# Minibinder substitutions against a metal/formaldehyde-sensitive transcriptional repressor

The target was a bacterial metal/formaldehyde-sensitive transcriptional repressor, or possibly one domain of it.

Target sequence: MAHTIHSKKQLLTRVRRIKGQAEALERALDDEKECSAVLQQIAAIRGAINGLMSEVMEGYIREHLSPDVPEQQRNEDLEKLVSVIRSYLK

Starting binder sequence: PSLRERLASVYARLLRRVRPELDPIHYRLIRATIEIMQENAEDDDELEFGAHFVVKIVGAVAEFYPGNTEFQQAVRDFKRAVRRALRAR

Predicted structure:
Amino acid sequence: MAHTIHSKKQLLTRVRRIKGQAEALERALDDEKECSAVLQQIAAIRGAINGLMSEVMEGYIREHLSPDVPEQQRNEDLEKLVSVIRSYLK
Amino acid sequence: PSLRERLASVYARLLRRVRPELDPIHYRLIRATIEIMQENAEDDDELEFGAHFVVKIVGAVAEFYPGNTEFQQAVRDFKRAVRRALRAR
Repeated sequence: MAHTIHSKKQLLTRVRRIKGQAEALERALDDEKECSAVLQQIAAIRGAINGLMSEVMEGYIREHLSPDVPEQQRNEDLEKLVSVIRSYLK
Repeated sequence: PSLRERLASVYARLLRRVRPELDPIHYRLIRATIEIMQENAEDDDELEFGAHFVVKIVGAVAEFYPGNTEFQQAVRDFKRAVRRALRAR
């Protein structure tokens, strides 16, 4: 996957946020926090992962589905993306 | 009408308007994404997630068409229609 330095910085920022949220979840479990608080933290991490997924998909579209890419390659990459979207939602 | 039905109408309008303007591969991506999101949603929260996801995909595709005023207007109208449908939940 080829991507610009700008795209890489945006993705790593999201990953670092998710790492921090996972660390906070670990501490909440160690501190034996209430189940409702833990569930809310899990839900927040799911939302952050959805944001990361969307950002990576936007980059994929820019790089792999550009009209500048040969149609045969774009067809293959389209089918890969559609398969990933379908799998992600199951 | 349900949120599912309202969104289906919004998506159908988008697809009709963009079909003549888009590269077939871009059109197929948008159509497939819509179908997946509508097919897999089990409640209104998932329908809302799907609508926002389609908006992002359409936005990324729109970057390839900066001078296509018909497509750009269709995208703006679509975003407005999605917001309206979601507010009426």

Every structure and binding outcome here came from computation, with nothing measured experimentally.

## His26 to Val and Ile36 to Glu

The candidate combining His26 to Val and Ile36 to Glu ranked lower than the starting design, which remained the running best. In the binder's second helix, His26 had hydrogen-bonded to the backbone of target Leu65 and touched Pro67, and valine did neither. Glu36 formed a salt bridge with target Arg86 but gave up isoleucine's hydrophobic contact with Leu89. Either loss could have mattered.

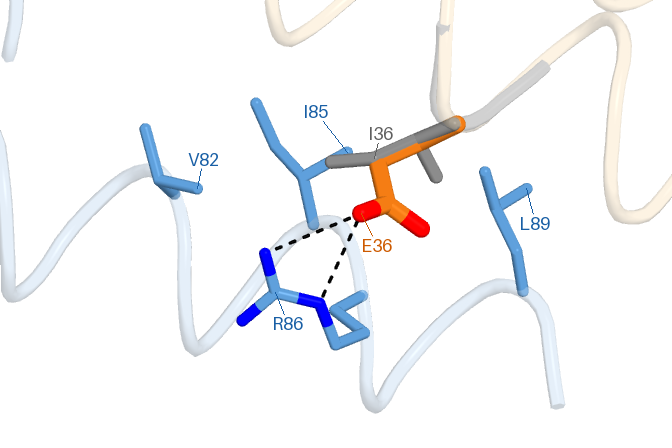
Ile36 to Glu near target Ile85, Arg86 and Leu89, with the old side chain in gray, the new one in orange and target residues in blue. In every panel, a dashed line is a polar contact in that particular model; the description keeps to bonds found in a majority of the models.

## Leu29 to Arg and Glu39 to Asp

Leu29 to Arg with Glu39 to Asp was predicted to be strongly deleterious. Both lay in the second helix, where Leu29 had nestled against target Ile61, Leu78 and Leu81, while Glu39 only grazed Arg86. The candidate could not be placed reliably on the target. A charge in that hydrophobic patch was a plausible cause, though the pairing left this uncertain.

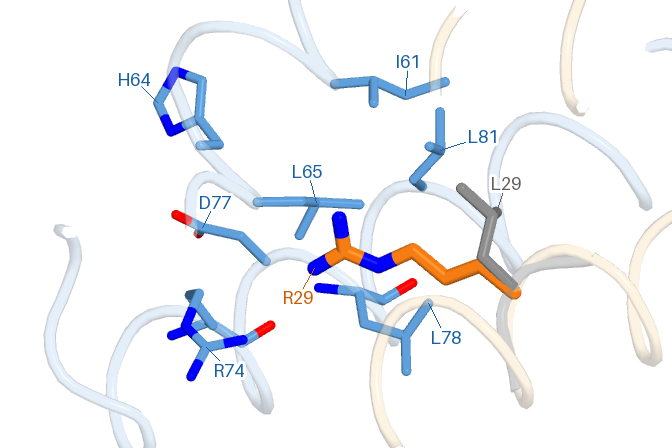
Leu29 to Arg, overlaid on the earlier design's pose, among target Ile61, Leu65, Leu78 and Leu81.

## Leu29 to Val

With Leu29 to Val alone, the candidate was expected to be a weaker binder. Valine kept target Leu78 and picked up Leu65, but no longer reached Ile61 or Leu81. Hydrophobicity was apparently not enough without leucine's length and shape.

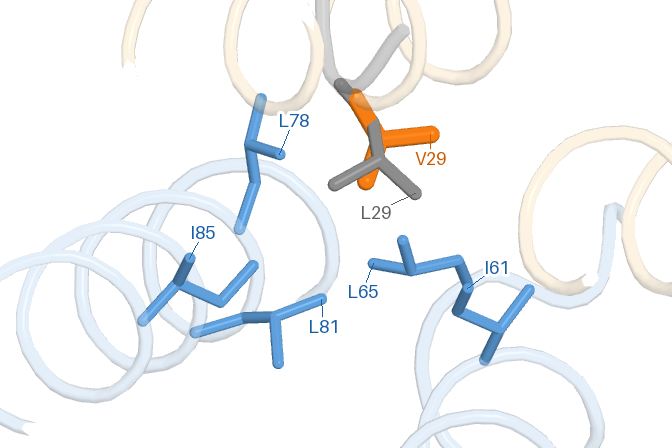
Leu29 to Val beside target Ile61, Leu65, Leu78 and Leu81.

## Asp23 to Gln

Asp23 to Gln ranked lower than the running best. This binder loop residue had formed a salt bridge with target Arg74, which glutamine reduced to a hydrogen bond. Losing the charge attraction without gaining another partner may have accounted for the drop.

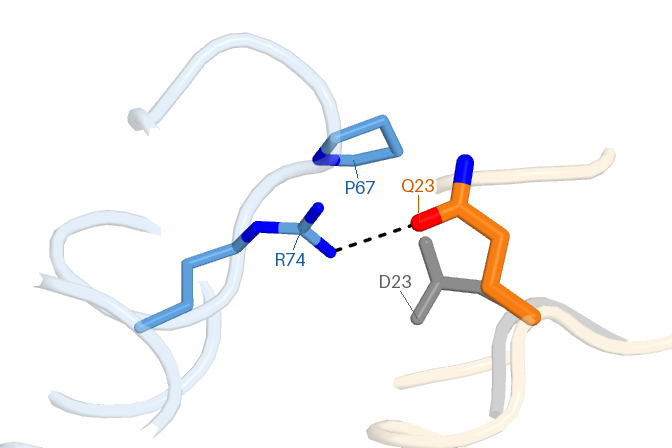
Asp23 to Gln with target Pro67 and Arg74.

## Leu29 to Gln

A much weaker binder was expected from Leu29 to Gln. Glutamine lay against target Leu65, Leu78 and Leu81 but missed Ile61, and binder Ala32 lost touch with target Val82. The hydrophobic surroundings probably offered the polar amide little in return for the water it had to shed.

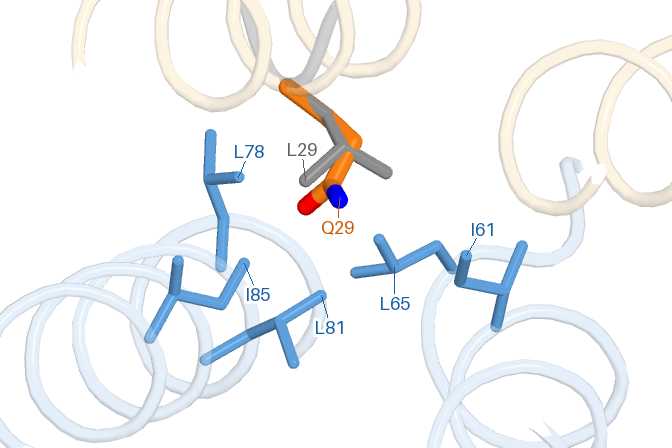
Leu29 to Gln among target Ile61, Leu65, Leu78 and Leu81.

## Ile25 to Asp and Phe64 to Asn

Together, Ile25 to Asp and Phe64 to Asn ranked far lower. Ile25, in the second helix, had rested against target Arg74, Asn75 and Leu78. Phe64, in the third, had covered Ile61, Arg62 and the stretch from Leu65 to Pro67. With both hydrophobic side chains made polar, no dependable binding arrangement emerged, and their separate effects could not be resolved.

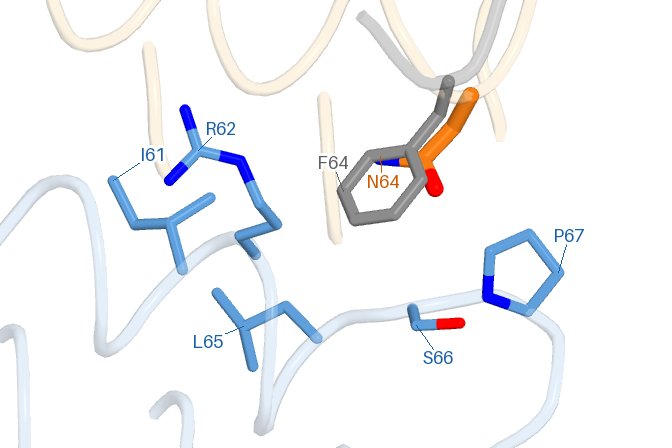
Phe64 to Asn near target Ile61, Arg62, Leu65, Ser66 and Pro67.

## Met37 to Ala

Met37 to Ala was predicted to be beneficial, and this candidate became the running best. Methionine in the second helix had leaned on target Leu89, which alanine scarcely reached. However, binder Phe49 and Phe53 both gained contact with target Tyr88, and Phe53 also met Leu89, although binder Phe64 lost target Leu65. Removing bulk seemed to let the aromatic rings settle against the end of the target's helix.

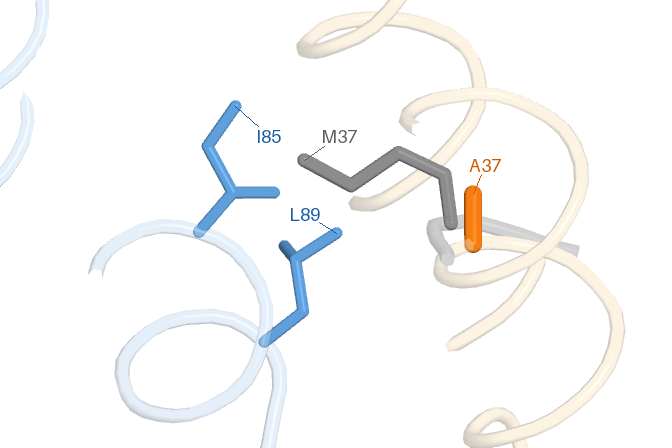
Met37 to Ala beside target Ile85 and Leu89.

## Phe53 to Val and Phe64 to Asn

Phe53 to Val with Phe64 to Asn, both in the third helix, ranked lower than the Ala37 running best. Val53 retained target Tyr88 and Leu89 but lost Met57 and Ile85, while Asn64 touched only Arg62. The salt bridge from binder Arg28 to target Glu79 also disappeared. Thinner hydrophobic coverage was a likely cause, though neither substitution was isolated.

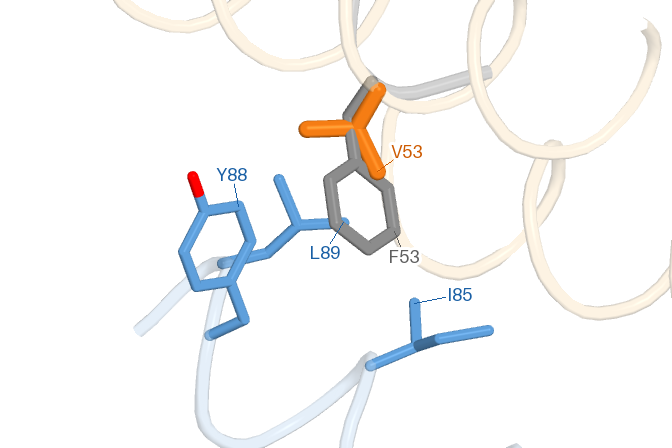
Phe53 to Val, with the old binder overlaid on the new pose, near target Ile85, Tyr88 and Leu89.

## Phe53 to Met

The prediction for Phe53 to Met was neutral, leaving the running best unchanged. Methionine preserved contact with target Met57, Tyr88 and Leu89, giving up only Ile85. A long, flexible hydrophobic side chain appeared able to stand in for the ring.

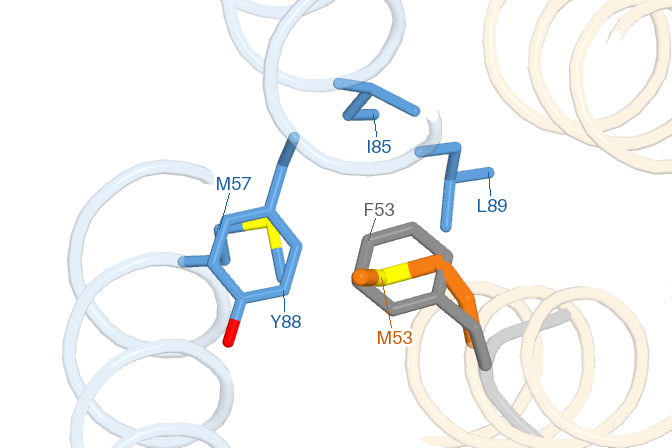
Phe53 to Met among target Met57, Ile85, Tyr88 and Leu89.

## Leu29 to Phe and Ala37 to Arg

The candidate carrying Leu29 to Phe and Ala37 to Arg was expected to be a far weaker binder. Phe29 kept leucine's partners and added target Leu65 and Ile85, and Arg37 reached Leu89. Meanwhile, binder Ile36 lost target Leu89, and binder Phe53 lost both Tyr88 and Leu89. Either larger side chain might have disturbed the fit despite making more contacts of its own.

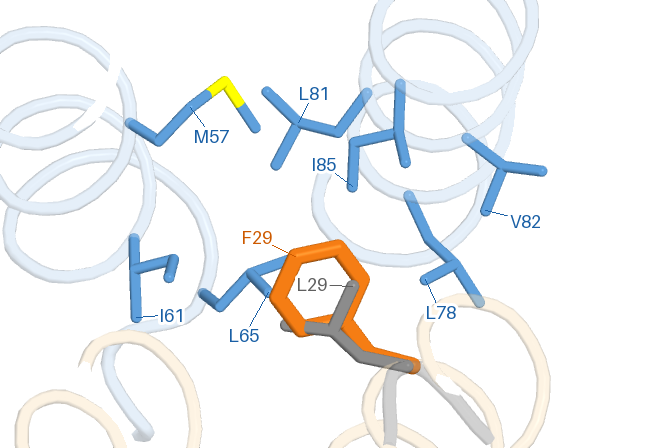
Leu29 to Phe surrounded by target Ile61, Leu65, Leu78, Leu81 and Ile85.

## Lys79 to Arg

Lys79 to Arg ranked about level with the running best and was not kept. Neither side chain at this position in the binder's fourth helix engaged the target consistently, and the substitution preserved the positive charge, so little change was unsurprising.

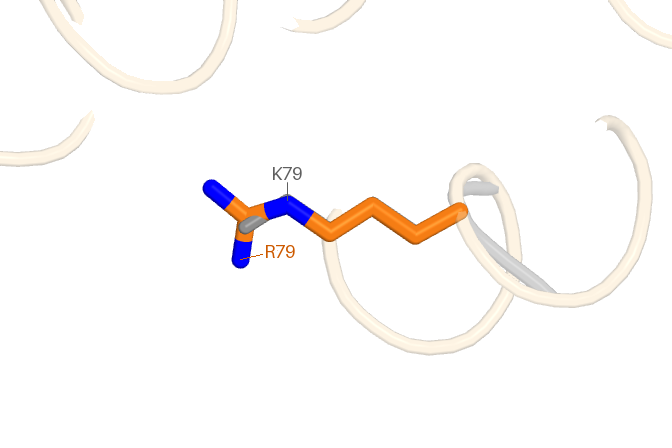
Lys79 to Arg, with no target residue near enough to be drawn.

## Leu29 to Asp and Glu63 to Leu

Leu29 to Asp paired with Glu63 to Leu was predicted to be deleterious. The binder moved on the target, leaving Asp29 away from leucine's former partners, against target Val82 and near the similarly charged Glu79. In the third helix, Leu63 traded glutamate's salt bridge with target Arg62 for contact with Leu65. Binder Asp23 lost its bridge to target Arg74, while binder Glu46 gained one to target Arg46. The move may have spared the aspartate from burial, but it prevented a clean reading of either substitution.

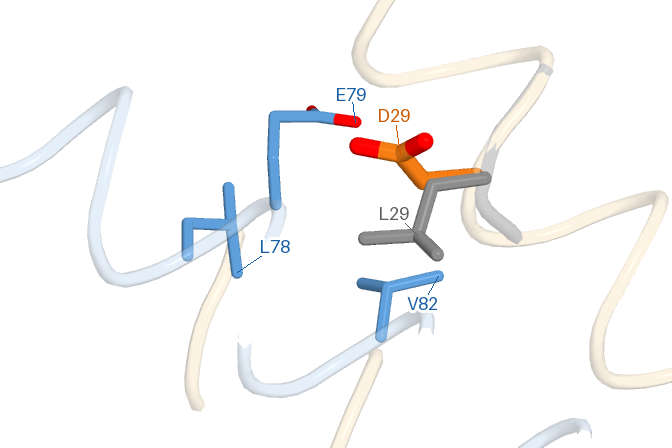
Leu29 to Asp, with the old binder overlaid on the new pose, near target Leu78, Glu79 and Val82.

## Phe64 to Ser

On its own, Phe64 to Ser was predicted to be neutral and was not carried forward. The ring had touched target Ile61, Arg62, Ser66 and Pro67, whereas serine had no lasting partner. The contacts did not explain this tolerance, which cautioned against blaming position 64 for the earlier paired results.

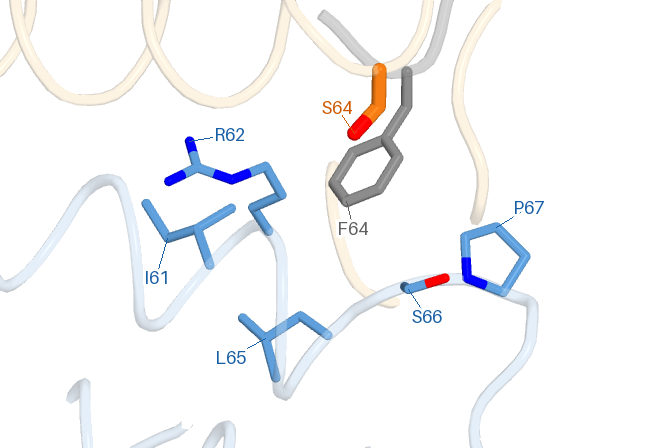
Phe64 to Ser with target Ile61, Arg62, Ser66 and Pro67.

## Asn40 to Val

Asn40 to Val left the ranking essentially unchanged, and the running best stood. In the second helix, valine kept asparagine's contact with target Lys90 and added Leu89. Binder Glu39 gained a salt bridge with target Arg86, while binder Ala60 lost target Ile61. These changes may have offset one another.

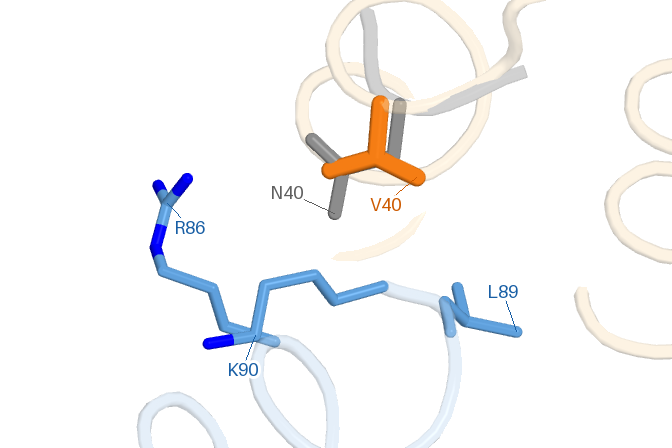
Asn40 to Val near target Arg86, Leu89 and Lys90.

## Asp23 to Leu and Lys56 to Asn

Neither stronger nor weaker binding was expected from Asp23 to Leu with Lys56 to Asn, and the pair was not retained. Leu23 exchanged the salt bridge with target Arg74 for hydrophobic contact with Pro67. In the third helix, Asn56 only brushed target Ser54, on which lysine had rested. The bridge therefore seemed replaceable, at least in this combination.

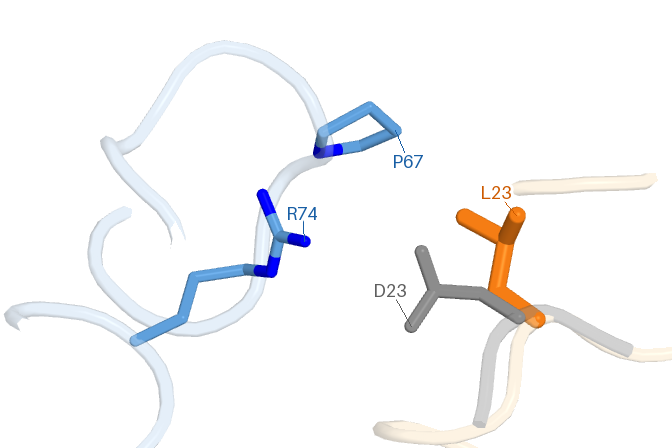
Asp23 to Leu with target Pro67 and Arg74.

## Ile25 to Val and Leu29 to Ala

Ile25 to Val and Leu29 to Ala together ranked far below the running best. Val25 held target Arg74 and Leu78 but lost Leu65 and Asn75, and Ala29 made only glancing contact with Leu65 and Leu78. Binder Arg28 also lost its salt bridge with target Glu79. Shortening side chains on adjacent helical turns probably left the hydrophobic patch underfilled.

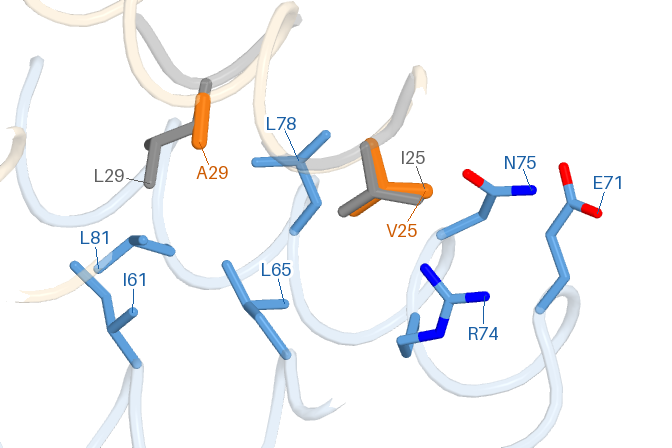
Ile25 to Val and Leu29 to Ala facing target Ile61, Leu65, Arg74, Asn75, Leu78 and Leu81.

## Ile36 to Val and Glu42 to Phe

Combining Ile36 to Val with Glu42 to Phe gave a candidate expected to be a weaker binder. Val36 still met target Ile85, Arg86 and Leu89. In a binder loop, Glu42 had been marginally in touch with target Lys90, and phenylalanine found no regular partner. These small contact changes offered no clear explanation.

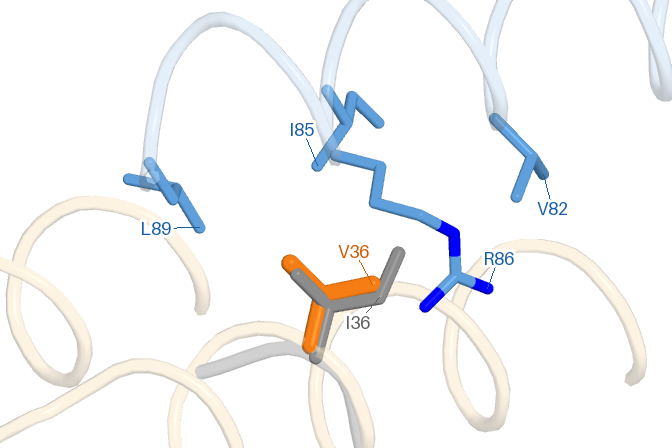
Ile36 to Val beside target Ile85, Arg86 and Leu89.

## Asp23 to Trp and Ala37 to Val

Asp23 to Trp with Ala37 to Val ranked lower. Trp23 lay against target Ser66 and Pro67 instead of pairing with Arg74, and binder His26 lost its own contact with Pro67. Val37, like alanine, hardly reached target Leu89, but binder Phe53 lost target Tyr88. Added bulk at either position could have unsettled its neighbors.

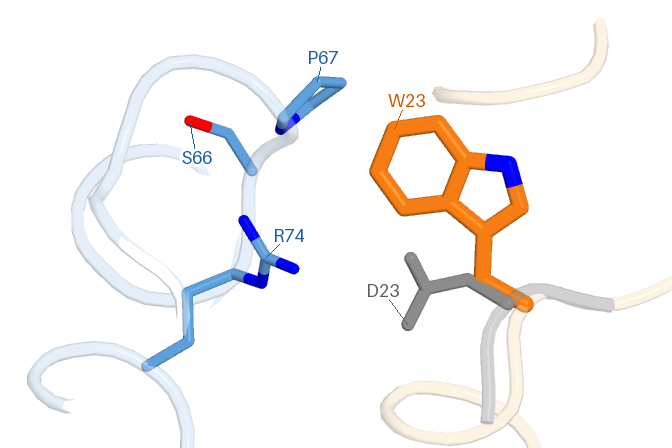
Asp23 to Trp near target Ser66, Pro67 and Arg74.

## Asn40 to Gln and Glu63 to Lys

Asn40 to Gln with Glu63 to Lys was predicted to be beneficial, and the candidate became the running best. Where asparagine had touched target Lys90, the longer Gln40 hydrogen-bonded to the backbone of Arg86 and Leu89. Lys63 replaced the salt bridge to target Arg62 with one to Glu58, an acidic residue that binder Glu63 had approached in several earlier candidates. Binder Ile57 gained target Met57, while binder Ala60 lost target Ile61. Both new polar interactions were plausible contributors, but neither substitution was tried alone.

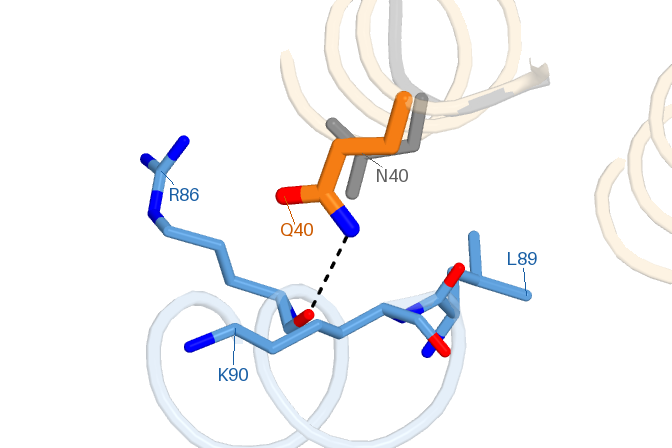
Asn40 to Gln beside target Arg86, Leu89 and Lys90.

## What the predictions favored for this target

The best design overall carried Met37 to Ala, Asn40 to Gln and Glu63 to Lys. It ranked far higher than the start, and its interface was predicted with confidence.

Final binder sequence: PSLRERLASVYARLLRRVRPELDPIHYRLIRATIEIAQEQAEDDDELEFGAHFVVKIVGAVAKFYPGNTEFQQAVRDFKRAVRRALRAR

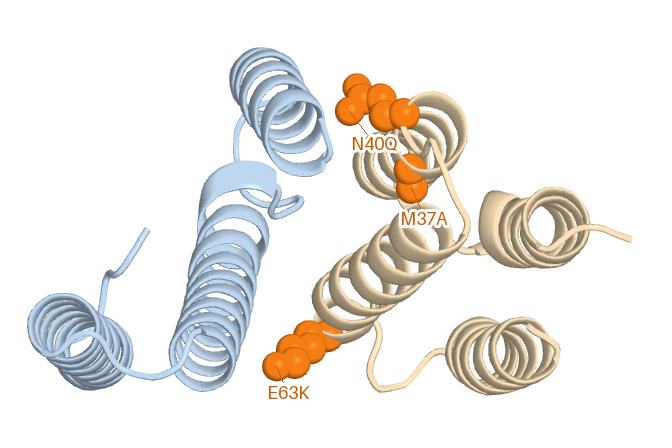
The whole final complex, with the target in pale blue, the binder in pale orange and side chains differing from the start as orange spheres.

The predictions favored a closely fitted hydrophobic face on the binder's second and third helices. Leu29, against target Ile61, Leu78 and Leu81, was the clearest requirement, since every candidate replacing it ranked lower. Binder Ile25 and Ile36 extended that face, though their importance was inferred only from paired substitutions. Position 53 suited a large hydrophobic residue, phenylalanine or methionine, facing target Met57, Tyr88 and Leu89. A small alanine at position 37 appeared to make room for binder Phe49 and Phe53.

Around that face, the favored design used Asp23 and Arg28 to pair with target Arg74 and Glu79, and His26 to hydrogen-bond to the backbone of target Leu65. Gln40 and Lys63, favored as a pair, engaged the backbone near the target's C-terminus and target Glu58, respectively. Binder Phe64 could give way to serine at little predicted cost.

The predictions argued against polar, charged or undersized side chains at position 29 and against glutamine at position 23. With less certainty, they also discouraged extra bulk at positions 29 and 37.